The starting design was an antibody Fv that sat across a loop and the neighbouring helices of its target, a phage integrase SAM-like domain-containing protein from Parabacteroides. All structures and effects described here came from computation, and none was measured in an experiment.

Target sequence: MDEKDLVEGIREYISLLQKEGRYSSAKSYQDAMNSFIRYSGTDRIPYTYINKDTLRRYEAYLLEKGCMRNTVSTYIRRLRCIY

Starting design: VH: QVQLQESGPGLVAPSQSLSITCTVSGFSPTYHTDNWVRQPPGKGLEWLGMITYSGSISYNSALKSRLSISKDNSKSQVFLKMNSLHTDDTARYYCARYGLGGKYYWGQGTTVTVSS VL: DIVLTQSPASLSASVGETVTITCRASGNIYNYLAWYQQKQGKSPQLLVYYANFLFDGVPSRFSGSGSGTQYSLKINSLQPDDFGSYYCQHRRRPQTFGGGTKLEIK

This is the structural model for those sequences.
């Protein structure tokens, strides 16, 4: 409430997609959110942390862990849409 | 090797103020949030407040009027001040830092006894 | 302010048993819930964050679950090292801890 963060923003958007009946899109955002929370090791992630450099580091992390390129591209695109 | 060390007064008289310093060493400069937590003897954990990497502060509502949290990034220090002490403020005081990448660290805590 | 009601306050169990500790919130906390273990004389240690994500290095016999206002920590096949106190914490504002659960050897 005093401080807005990334996870709050993504959950609000997921809720909007679900209300619009866009369940596949909502799941895609939820998967991306969950992946980023695991990467971050925390659920309190300020919006000011998210930028081109942090997203590149996250992308490298996913590739190192063996994620498929299509999955990585989707996760990055979903996070970028929130910003 | 990351270490958090709390340094406080030990014994303080009622109505006076408490100041505790958390000194952080070995932590790479990156996003982090610092938390203060206390635990009265034989009792549970109580969150006191936090300060984010960007300087935003949040306090326990019941204690907000008596608390002040600040930091000095050049010294890697985080500060807790509590005014108008009561004997019920006797507790072990912890600082804890979390940062991105699963970096979670707690100090050993420092005991503060409020007694005349 | 959101209040966490943790139950049970104490629990006796034997090595090898499975136990469940619950944490109920007075309002929706949207999975912003963490679980901590604290052994006698030690600082708390994070077990679970965001309701069900296991913190790195925590044994897989620990698991978190729940949503909305109801959350649980499950410990399968208790080991001697698992006895101690457990706390839930929500991370909405202001943050609060549950009252704790003391897990003792039967």
């Amino acid at each position: 409430m005093d401080e807005k963060d990334l996870v709050e923003g993504i959950r609000e958007y997921i809720s909007l997609l679900q209300k619009e009946g866009r369940y596949s899109s909502a799941k895609s955002y939820q998967d991306a959110m969950n992946s980023f929370i695991r990467y971050s090791g925390t659920d309190r992630i300020p919006y000011t942390y998210i930028n081109k450099d942090t997203l590149r580091r996250y992308e490298a992390y996913l590739l190192e862990k063996g994620c498929m390129r299509n999955t990585v591209s989707t996760y990055i695109r979903r996070l970028r849409c929130i910003y | 090797q990351v270490q958090l060390q709390e340094s406080g007064p030990g014994l303080v008289a009622p109505s006076q103020s408490l100041s505790i310093t958390c000194t952080v060493s070995g932590f790479s400069p990156t996003y982090h949030t610092d938390n203060w937590v206390r635990q009265p003897p034989g009792k549970g954990l109580e969150w006191l407040g936090m300060i984010t990497y960007s300087g935003s502060i949040s306090y326990n509502s019941a204690l907000k009027s008596r608390l002040s949290i600040s930091k000095d990034n050049s010294k890697s220090q985080v500060f807790l001040k509590m005014n108008s002490l009561h004997t019920d403020d006797t507790a072990r005081y912890y600082c804890a830092r979390y940062g991105l990448g699963g970096k979670y660290y707690w100090g050993q805590g420092t005991t503060v006894t409020v007694s005349s | 302010d959101i209040v966490l009601t943790q139950s049970p306050a104490s629990l006796s169990a034997s090595v090898g048993e499975t136990v469940t500790i619950t944490c109920r919130a007075s309002g929706n906390i949207y999975n912003y819930l963490a679980w901590y273990q604290q052994k006698q004389g030690k600082s708390p240690q994070l077990l679970v964050y965001y309701a069900n994500f296991l913190f790195d290095g925590v044994p897989s016999r620990f698991s978190g679950s729940g949503s909305g206002t109801q959350y649980s920590l499950k410990i399968n096949s208790l080991q001697p090292d698992d006895f101690g106190s457990y706390y839930c914490q929500h991370r909405r504002r202001p943050q609060t801890f549950g009252g704790g659960t003391k897990l003792e050897i039967k």

With each chain numbered sequentially, rather than by an antibody convention, the site centred on the target stretch from Ser40 to Tyr49. In CDR-H3, VH Gly101 and Gly102 made backbone-to-backbone hydrogen bonds with target Ser40, while VH Tyr98 rested on target Thr42. VH Tyr31 and Leu100 both met target Tyr49. VL Tyr49, Tyr50 and Phe53 gathered around target Ile37, VL Tyr30 and Tyr32 lay along the target helix carrying Val7, Glu8 and Arg11, and VL Arg91 formed a salt bridge with target Asp43. This design was the initial template, and each mutant was compared with the template current at the time.

The first mutant changed VH glycine 101 to alanine, glycine 102 to tyrosine and tyrosine 104 to serine, and was predicted to bind far worse. It had no reliable pose. The glycines had bonded to the backbone of target Ser40, and added side chains may have obstructed that close approach. VH Tyr104 had only grazed target Gly41, but its share in the result could not be separated.

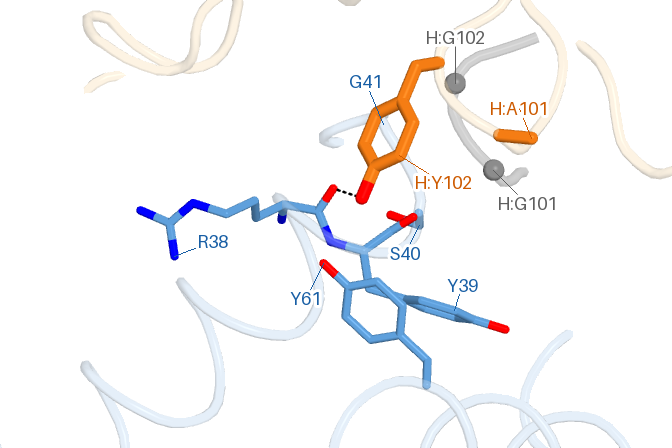
VH glycine 102 to tyrosine and glycine 101 to alanine near target Tyr39, Ser40 and Gly41, with old side chains gray, new ones orange and target residues blue. Here and below, any dashes link polar atoms that lie close in one sampled model; a bond that most other predictions lack is treated as absent in the text.

A mutant combining VH tyrosine 31 to phenylalanine, tyrosine 98 to lysine and glycine 102 to serine ranked lower. In the template, VH Tyr31 lay against target Pro46 and Tyr49, VH Tyr98 against target Thr42, and VH Gly102 beside target Ser40. The mutant could not be placed with confidence, so losing the ring at 98 and crowding the backbone at 102 were only possible causes.

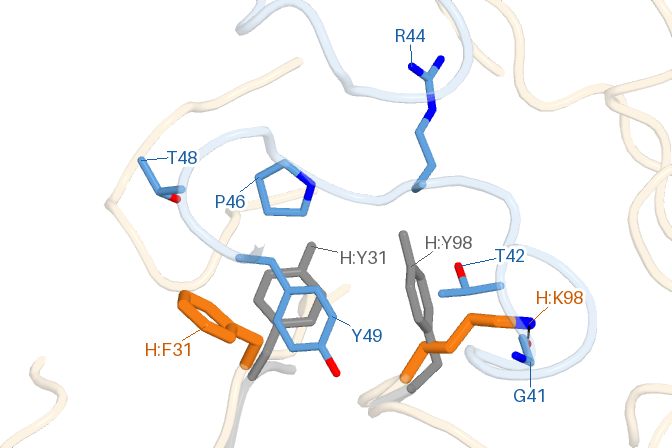
VH tyrosine 31 to phenylalanine and tyrosine 98 to lysine, with target Thr42, Pro46 and Tyr49.

With VH serine 56 to glycine, VH tyrosine 104 to phenylalanine and VL tyrosine 32 to asparagine, the design came out behind in the prediction. Its pose was uncertain. The VH positions had contributed little contact, whereas VL Tyr32 had covered target Val7, Glu8, Asp43 and Arg44 and hydrogen-bonded to Asp5 and the Glu8 backbone. The much smaller asparagine was the likeliest cause, though it was not tested alone.

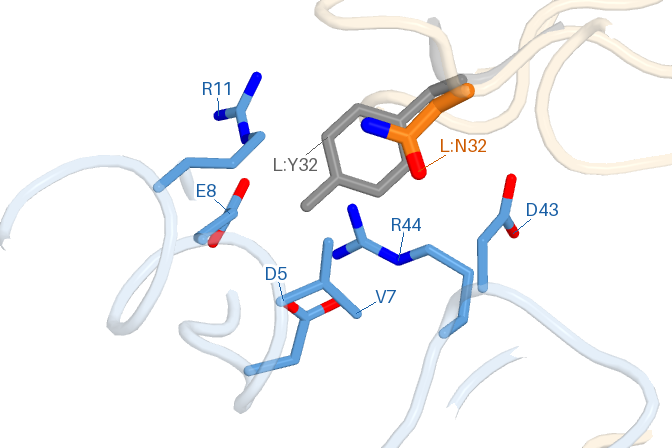
VL tyrosine 32 to asparagine, overlaid on the template's pose beside target Asp5, Val7, Glu8 and Asp43.

Changing VH serine 56 to lysine, VH serine 58 to lysine and VL tyrosine 49 to arginine gave a mutant that ranked far lower. No dependable pose emerged. The serines had been peripheral, but VL Tyr49, a framework residue, had packed against target Ile37, Gly41 and Thr42. A charged, flexible side chain may have covered that patch poorly, although the lysines could also have mattered.

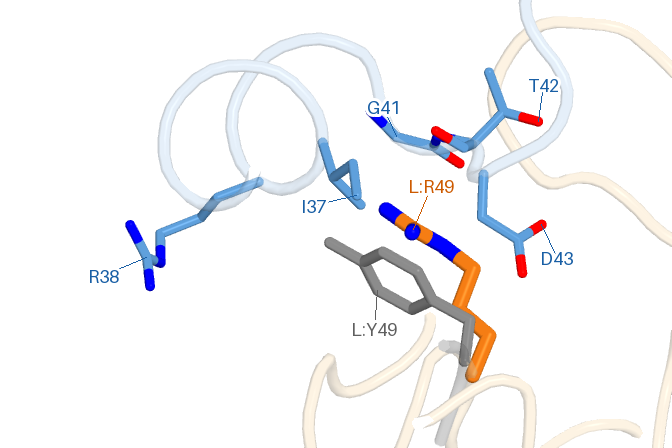
VL tyrosine 49 to arginine, with target Ile37, Arg38, Gly41 and Thr42.

The mutant carrying VH glycine 99 to proline, VL leucine 33 to tryptophan and VL tyrosine 49 to lysine was predicted to bind much worse. Its contacts could not be trusted, but it again replaced a ring beside target Ile37 with a positive charge. VH Gly99 and VL Leu33 had only brushed target Ser40 and Asp43, respectively, so any harm from proline or tryptophan may have come through loop shape.

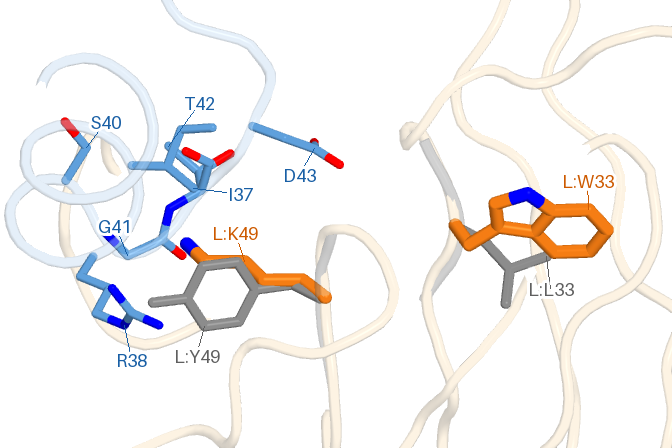
VL tyrosine 49 to lysine and leucine 33 to tryptophan, overlaid on the template's pose near target Ile37, Thr42 and Asp43.

VH tyrosine 31 to asparagine, on its own, ranked higher and became the template. The asparagine gave up the contact with target Pro46 but stayed against target Tyr49, which gained hydrogen bonds from VH Thr33 and the backbone of VH Tyr53. VH Tyr98 also reached target Arg44. The smaller side chain seemed to help indirectly, by letting its neighbours settle against the target.

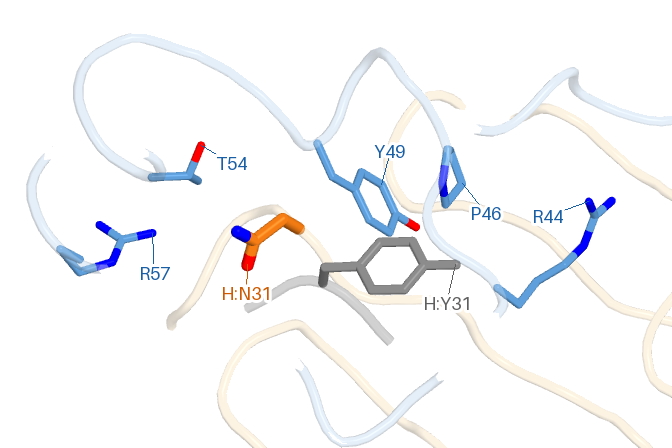
VH tyrosine 31 to asparagine, with target Arg44, Pro46 and Tyr49.

On that template, VH tyrosine 98 to methionine, VL tyrosine 32 to valine and VL leucine 33 to isoleucine came out far behind in the prediction. The mutant lacked a credible pose. It removed the VH ring lying on target Thr42 and Arg44 together with the VL ring lying on target Val7, Arg11 and Asp43. The aliphatic replacements probably covered less surface, and valine had no hydroxyl to offer the backbone of target Glu8.

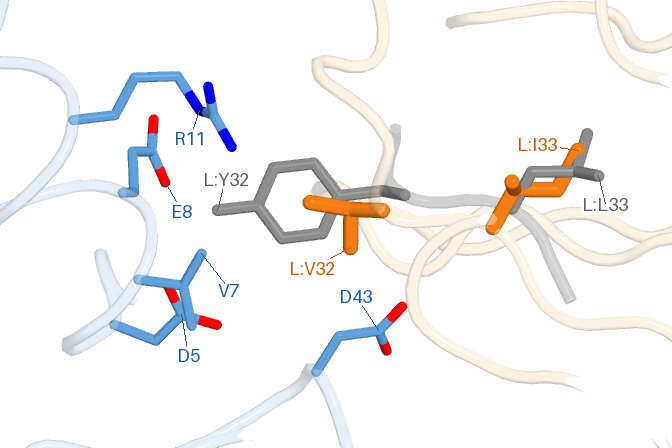
VL tyrosine 32 to valine and leucine 33 to isoleucine, with target Val7, Glu8, Arg11 and Asp43.

VH threonine 33 to serine was predicted to bind far worse. The threonine had hydrogen-bonded to target Tyr49 through both backbone and side chain, and the mutant gave no trustworthy pose. Serine retained the groups needed for those bonds, so the contacts did not explain the loss. Perhaps the missing methyl group had helped to orient the hydroxyl.

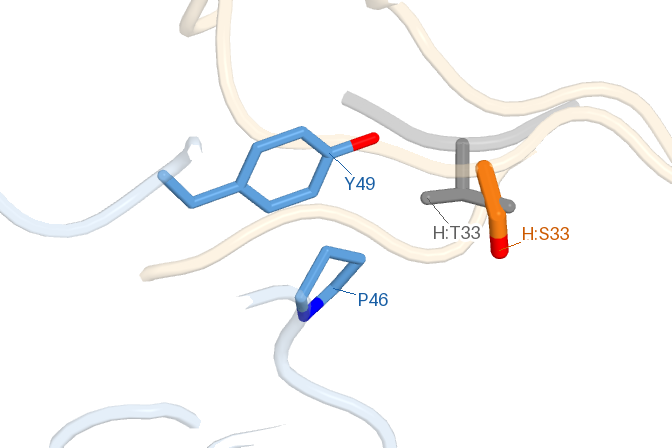
VH threonine 33 to serine, overlaid on the template's pose beside target Pro46 and Tyr49.

Mutating VH serine 54 to aspartate produced a design that ranked much lower. The serine had lightly touched target Glu3 and Thr48, and the aspartate kept only the touch on Thr48. The pose shifted, the backbones of VH His32 and Tyr53 lost their hydrogen bonds to target Tyr49, and VH Leu100 left target Ile45. Repulsion from target Glu3 was a plausible trigger, showing how a charge at the rim might disturb the centre.

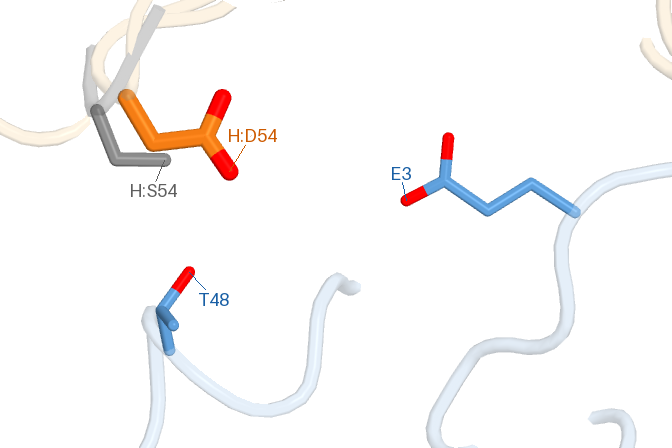
VH serine 54 to aspartate, with target Glu3 and Thr48.

The prediction put VL tyrosine 30 to glutamate far behind the template. The tyrosine had lain against target Arg11. Glutamate could in principle have paired with that arginine, but no convincing pose supported it. The flat ring may have suited the arginine better, particularly with acidic target Glu8 one helical turn away.

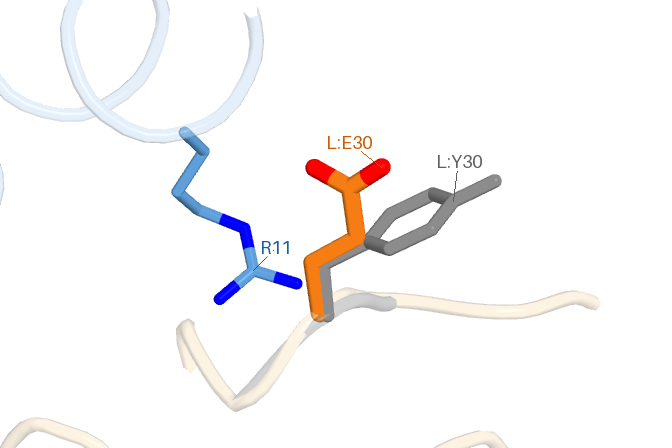
VL tyrosine 30 to glutamate, overlaid on the template's pose beside target Arg11.

Together, VH serine 58 to alanine, VL phenylalanine 53 to arginine and VL arginine 92 to leucine ranked far lower. The mutant's placement was unreliable, and the template suggested more than one cause. VL Phe53 had covered target Asn34, Ile37 and Arg38, where an arginine would meet a like charge, and VL Arg92 had made a salt bridge with target Glu8 that leucine could not form. VH Ser58 had scarcely reached target Asp2.

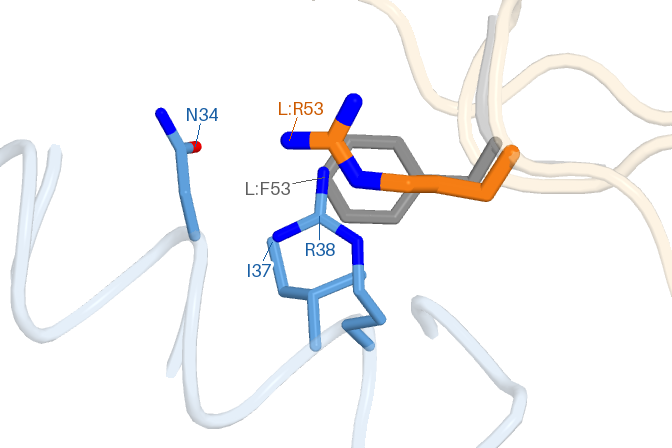
VL phenylalanine 53 to arginine, overlaid on the template's pose beside target Asn34, Ile37 and Arg38.

VL tyrosine 50 to tryptophan was predicted to bind better and was carried forward. The tryptophan kept the packing on target Val7, Ile37 and Asp43 and added a hydrogen bond to Asn34, while giving up contact with Met33 and hydrogen bonds to Arg11 and Asp43. Among the adjustments elsewhere, VL Tyr49 came against target Arg38, and VH Tyr98 exchanged packing on target Arg44 for a bond to its backbone. The broad indole, with its own hydrogen-bond donor, apparently fitted this mixed surface well enough to outweigh the losses.

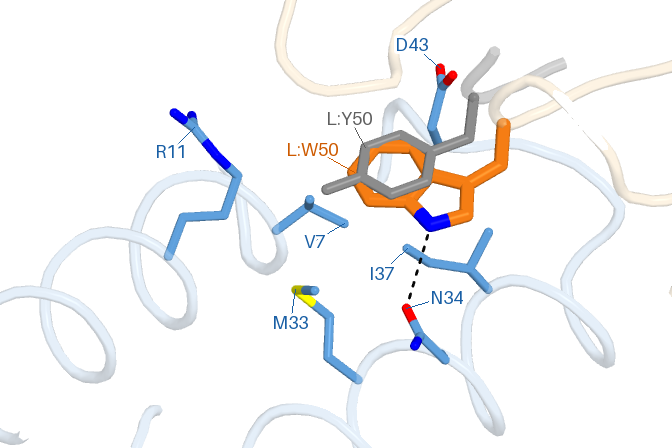
VL tyrosine 50 to tryptophan, with target Val7, Asn34, Ile37 and Asp43.

Against this new template, VH leucine 100 to proline ranked far lower. Leucine had reached target Ile45 and Tyr49, whereas proline reached only Tyr49. That target tyrosine also lost its hydrogen bonds from VH Thr33 and the backbones of VH His32 and Tyr53. VH Tyr98 regained its packing on target Arg44, which seemed too little compensation.

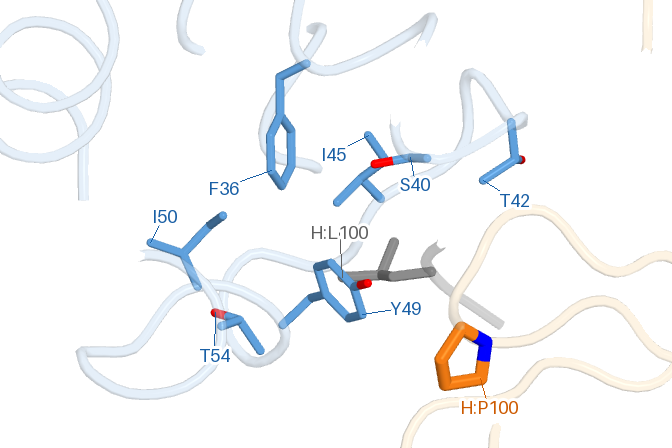
VH leucine 100 to proline, with target Thr42, Ile45 and Tyr49.

With VL phenylalanine 53 to aspartate, the design was predicted to bind much worse. The ring had covered target Asn34, Ile37 and Arg38, and no secure pose was found without it. Since a charge complementary to Arg38 did not help, and the earlier mutant with arginine here had also fallen behind, nonpolar coverage of the helix probably mattered more than charge.

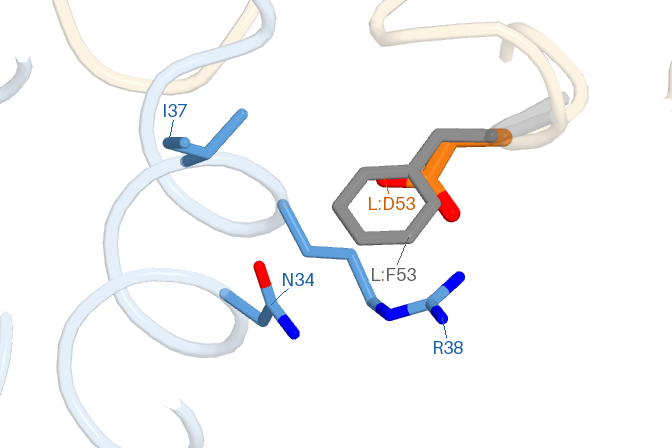
VL phenylalanine 53 to aspartate, overlaid on the template's pose beside target Asn34, Ile37 and Arg38.

The combination of VH threonine 33 to aspartate, VH leucine 100 to proline and VL tyrosine 49 to phenylalanine came out ahead in the prediction and became the template. The pose shifted. Where VH Thr33 had bonded to target Tyr49, VH Asp33 formed a salt bridge with target Arg44. VH Pro100 lacked leucine's contact with target Ile45 but lay against target Thr42, Pro46 and Tyr49. VL Phe49 kept the packing on target Ile37, Arg38, Gly41 and Thr42, losing a hydrogen bond to the Arg38 backbone.

VH His32 and Tyr53 also released target Tyr49, while target Thr48 gained a hydrogen bond from VH Asn31 and packing from VH Tyr53. The proline that had been costly alone was thus accommodated in company, possibly because the salt bridge supported a pose that suited it. No single mutation could be given the credit.

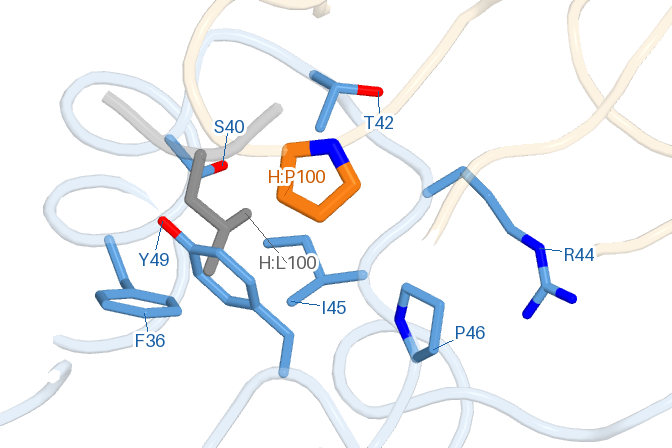
VH leucine 100 to proline, with target Thr42, Arg44, Pro46 and Tyr49.

VH tyrosine 53 to histidine ranked about level with the template and was not kept. The smaller ring stayed on target Pro46 but no longer packed against Thr48, and VH Tyr98 lost its contact with target Thr42. Those losses appeared to cost little in this pose.

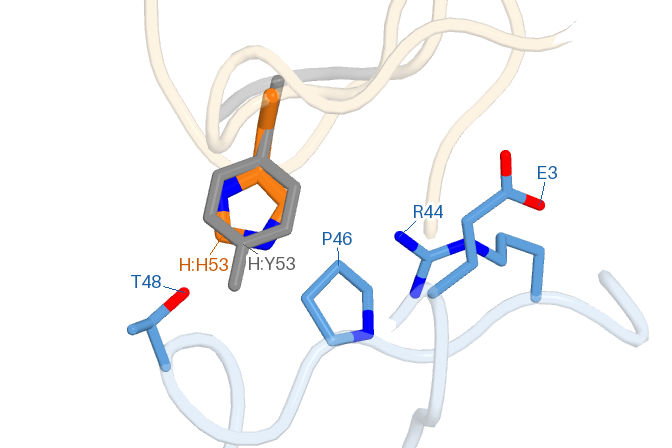
VH tyrosine 53 to histidine, with target Pro46 and Thr48.

VH serine 54 to glycine was predicted to bind about as well as the template, which stayed unchanged. The serine had hydrogen-bonded to target Glu3, and glycine did so through its backbone. Taken with the aspartate result on an earlier template, this suggested that the hydroxyl was dispensable but a negative charge unwelcome.

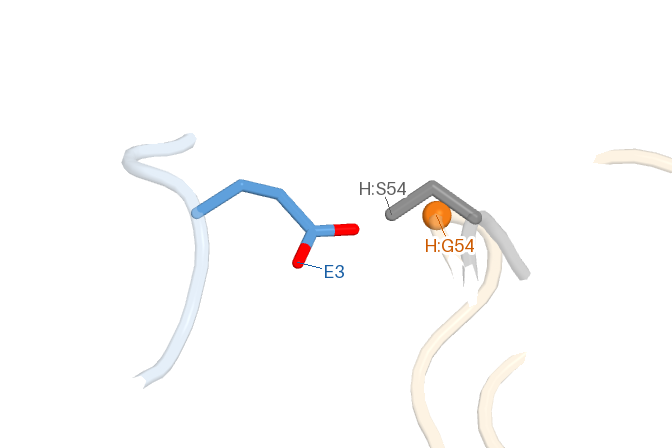
VH serine 54 to glycine, with target Glu3.

The best design overall therefore carried VH tyrosine 31 to asparagine, threonine 33 to aspartate and leucine 100 to proline, with VL tyrosine 49 to phenylalanine and tyrosine 50 to tryptophan. It was predicted to bind far better than the starting design, and its interface was modelled with confidence.

Final design: VH: QVQLQESGPGLVAPSQSLSITCTVSGFSPTNHDDNWVRQPPGKGLEWLGMITYSGSISYNSALKSRLSISKDNSKSQVFLKMNSLHTDDTARYYCARYGPGGKYYWGQGTTVTVSS VL: DIVLTQSPASLSASVGETVTITCRASGNIYNYLAWYQQKQGKSPQLLVFWANFLFDGVPSRFSGSGSGTQYSLKINSLQPDDFGSYYCQHRRRPQTFGGGTKLEIK

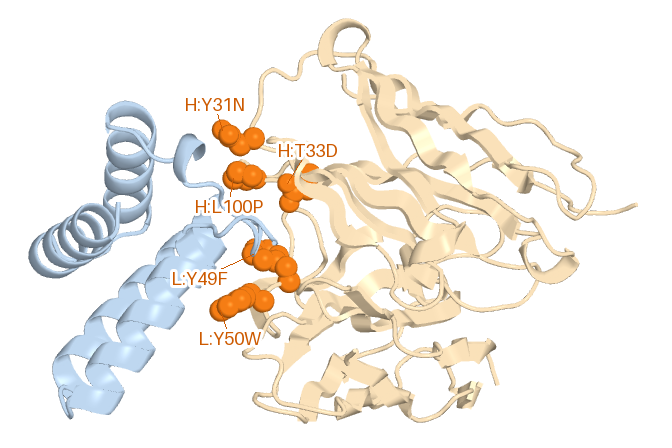
The whole final complex, with the target pale blue, the binder pale orange and the side chains that differ from the start as orange spheres.

Against this target, the predictions favored aromatic coverage of the helices: VL Phe49, Trp50 and Phe53 around target Ile37, with the tryptophan also bonding to target Asn34, and VL Tyr30 and Tyr32 over the target's Val7 and Arg11 patch. Along the central loop, the favored design kept VH Gly101 and Gly102 against the backbone of target Ser40 and VH Tyr98 on target Thr42, although these positions were only mutated in combinations. It placed the small, polar VH Asn31 beside target Thr48 and Tyr49. Its charges were paired, VH Asp33 with target Arg44, VL Arg91 with target Asp43, and VL Arg92 and Arg93 with the acidic patch of target Asp2 and Glu8.

The predictions disfavored acidic replacements for the rings at VL 30 and 53 and, less certainly, basic ones at VL 49 and 53. They tolerated histidine at VH 53 and favored a small, uncharged residue at VH 54 over an acid beside target Glu3. They disfavored serine at VH 33 and proline at VH 100 as lone mutations, and favored that proline only together with VH Asp33 and VL Phe49.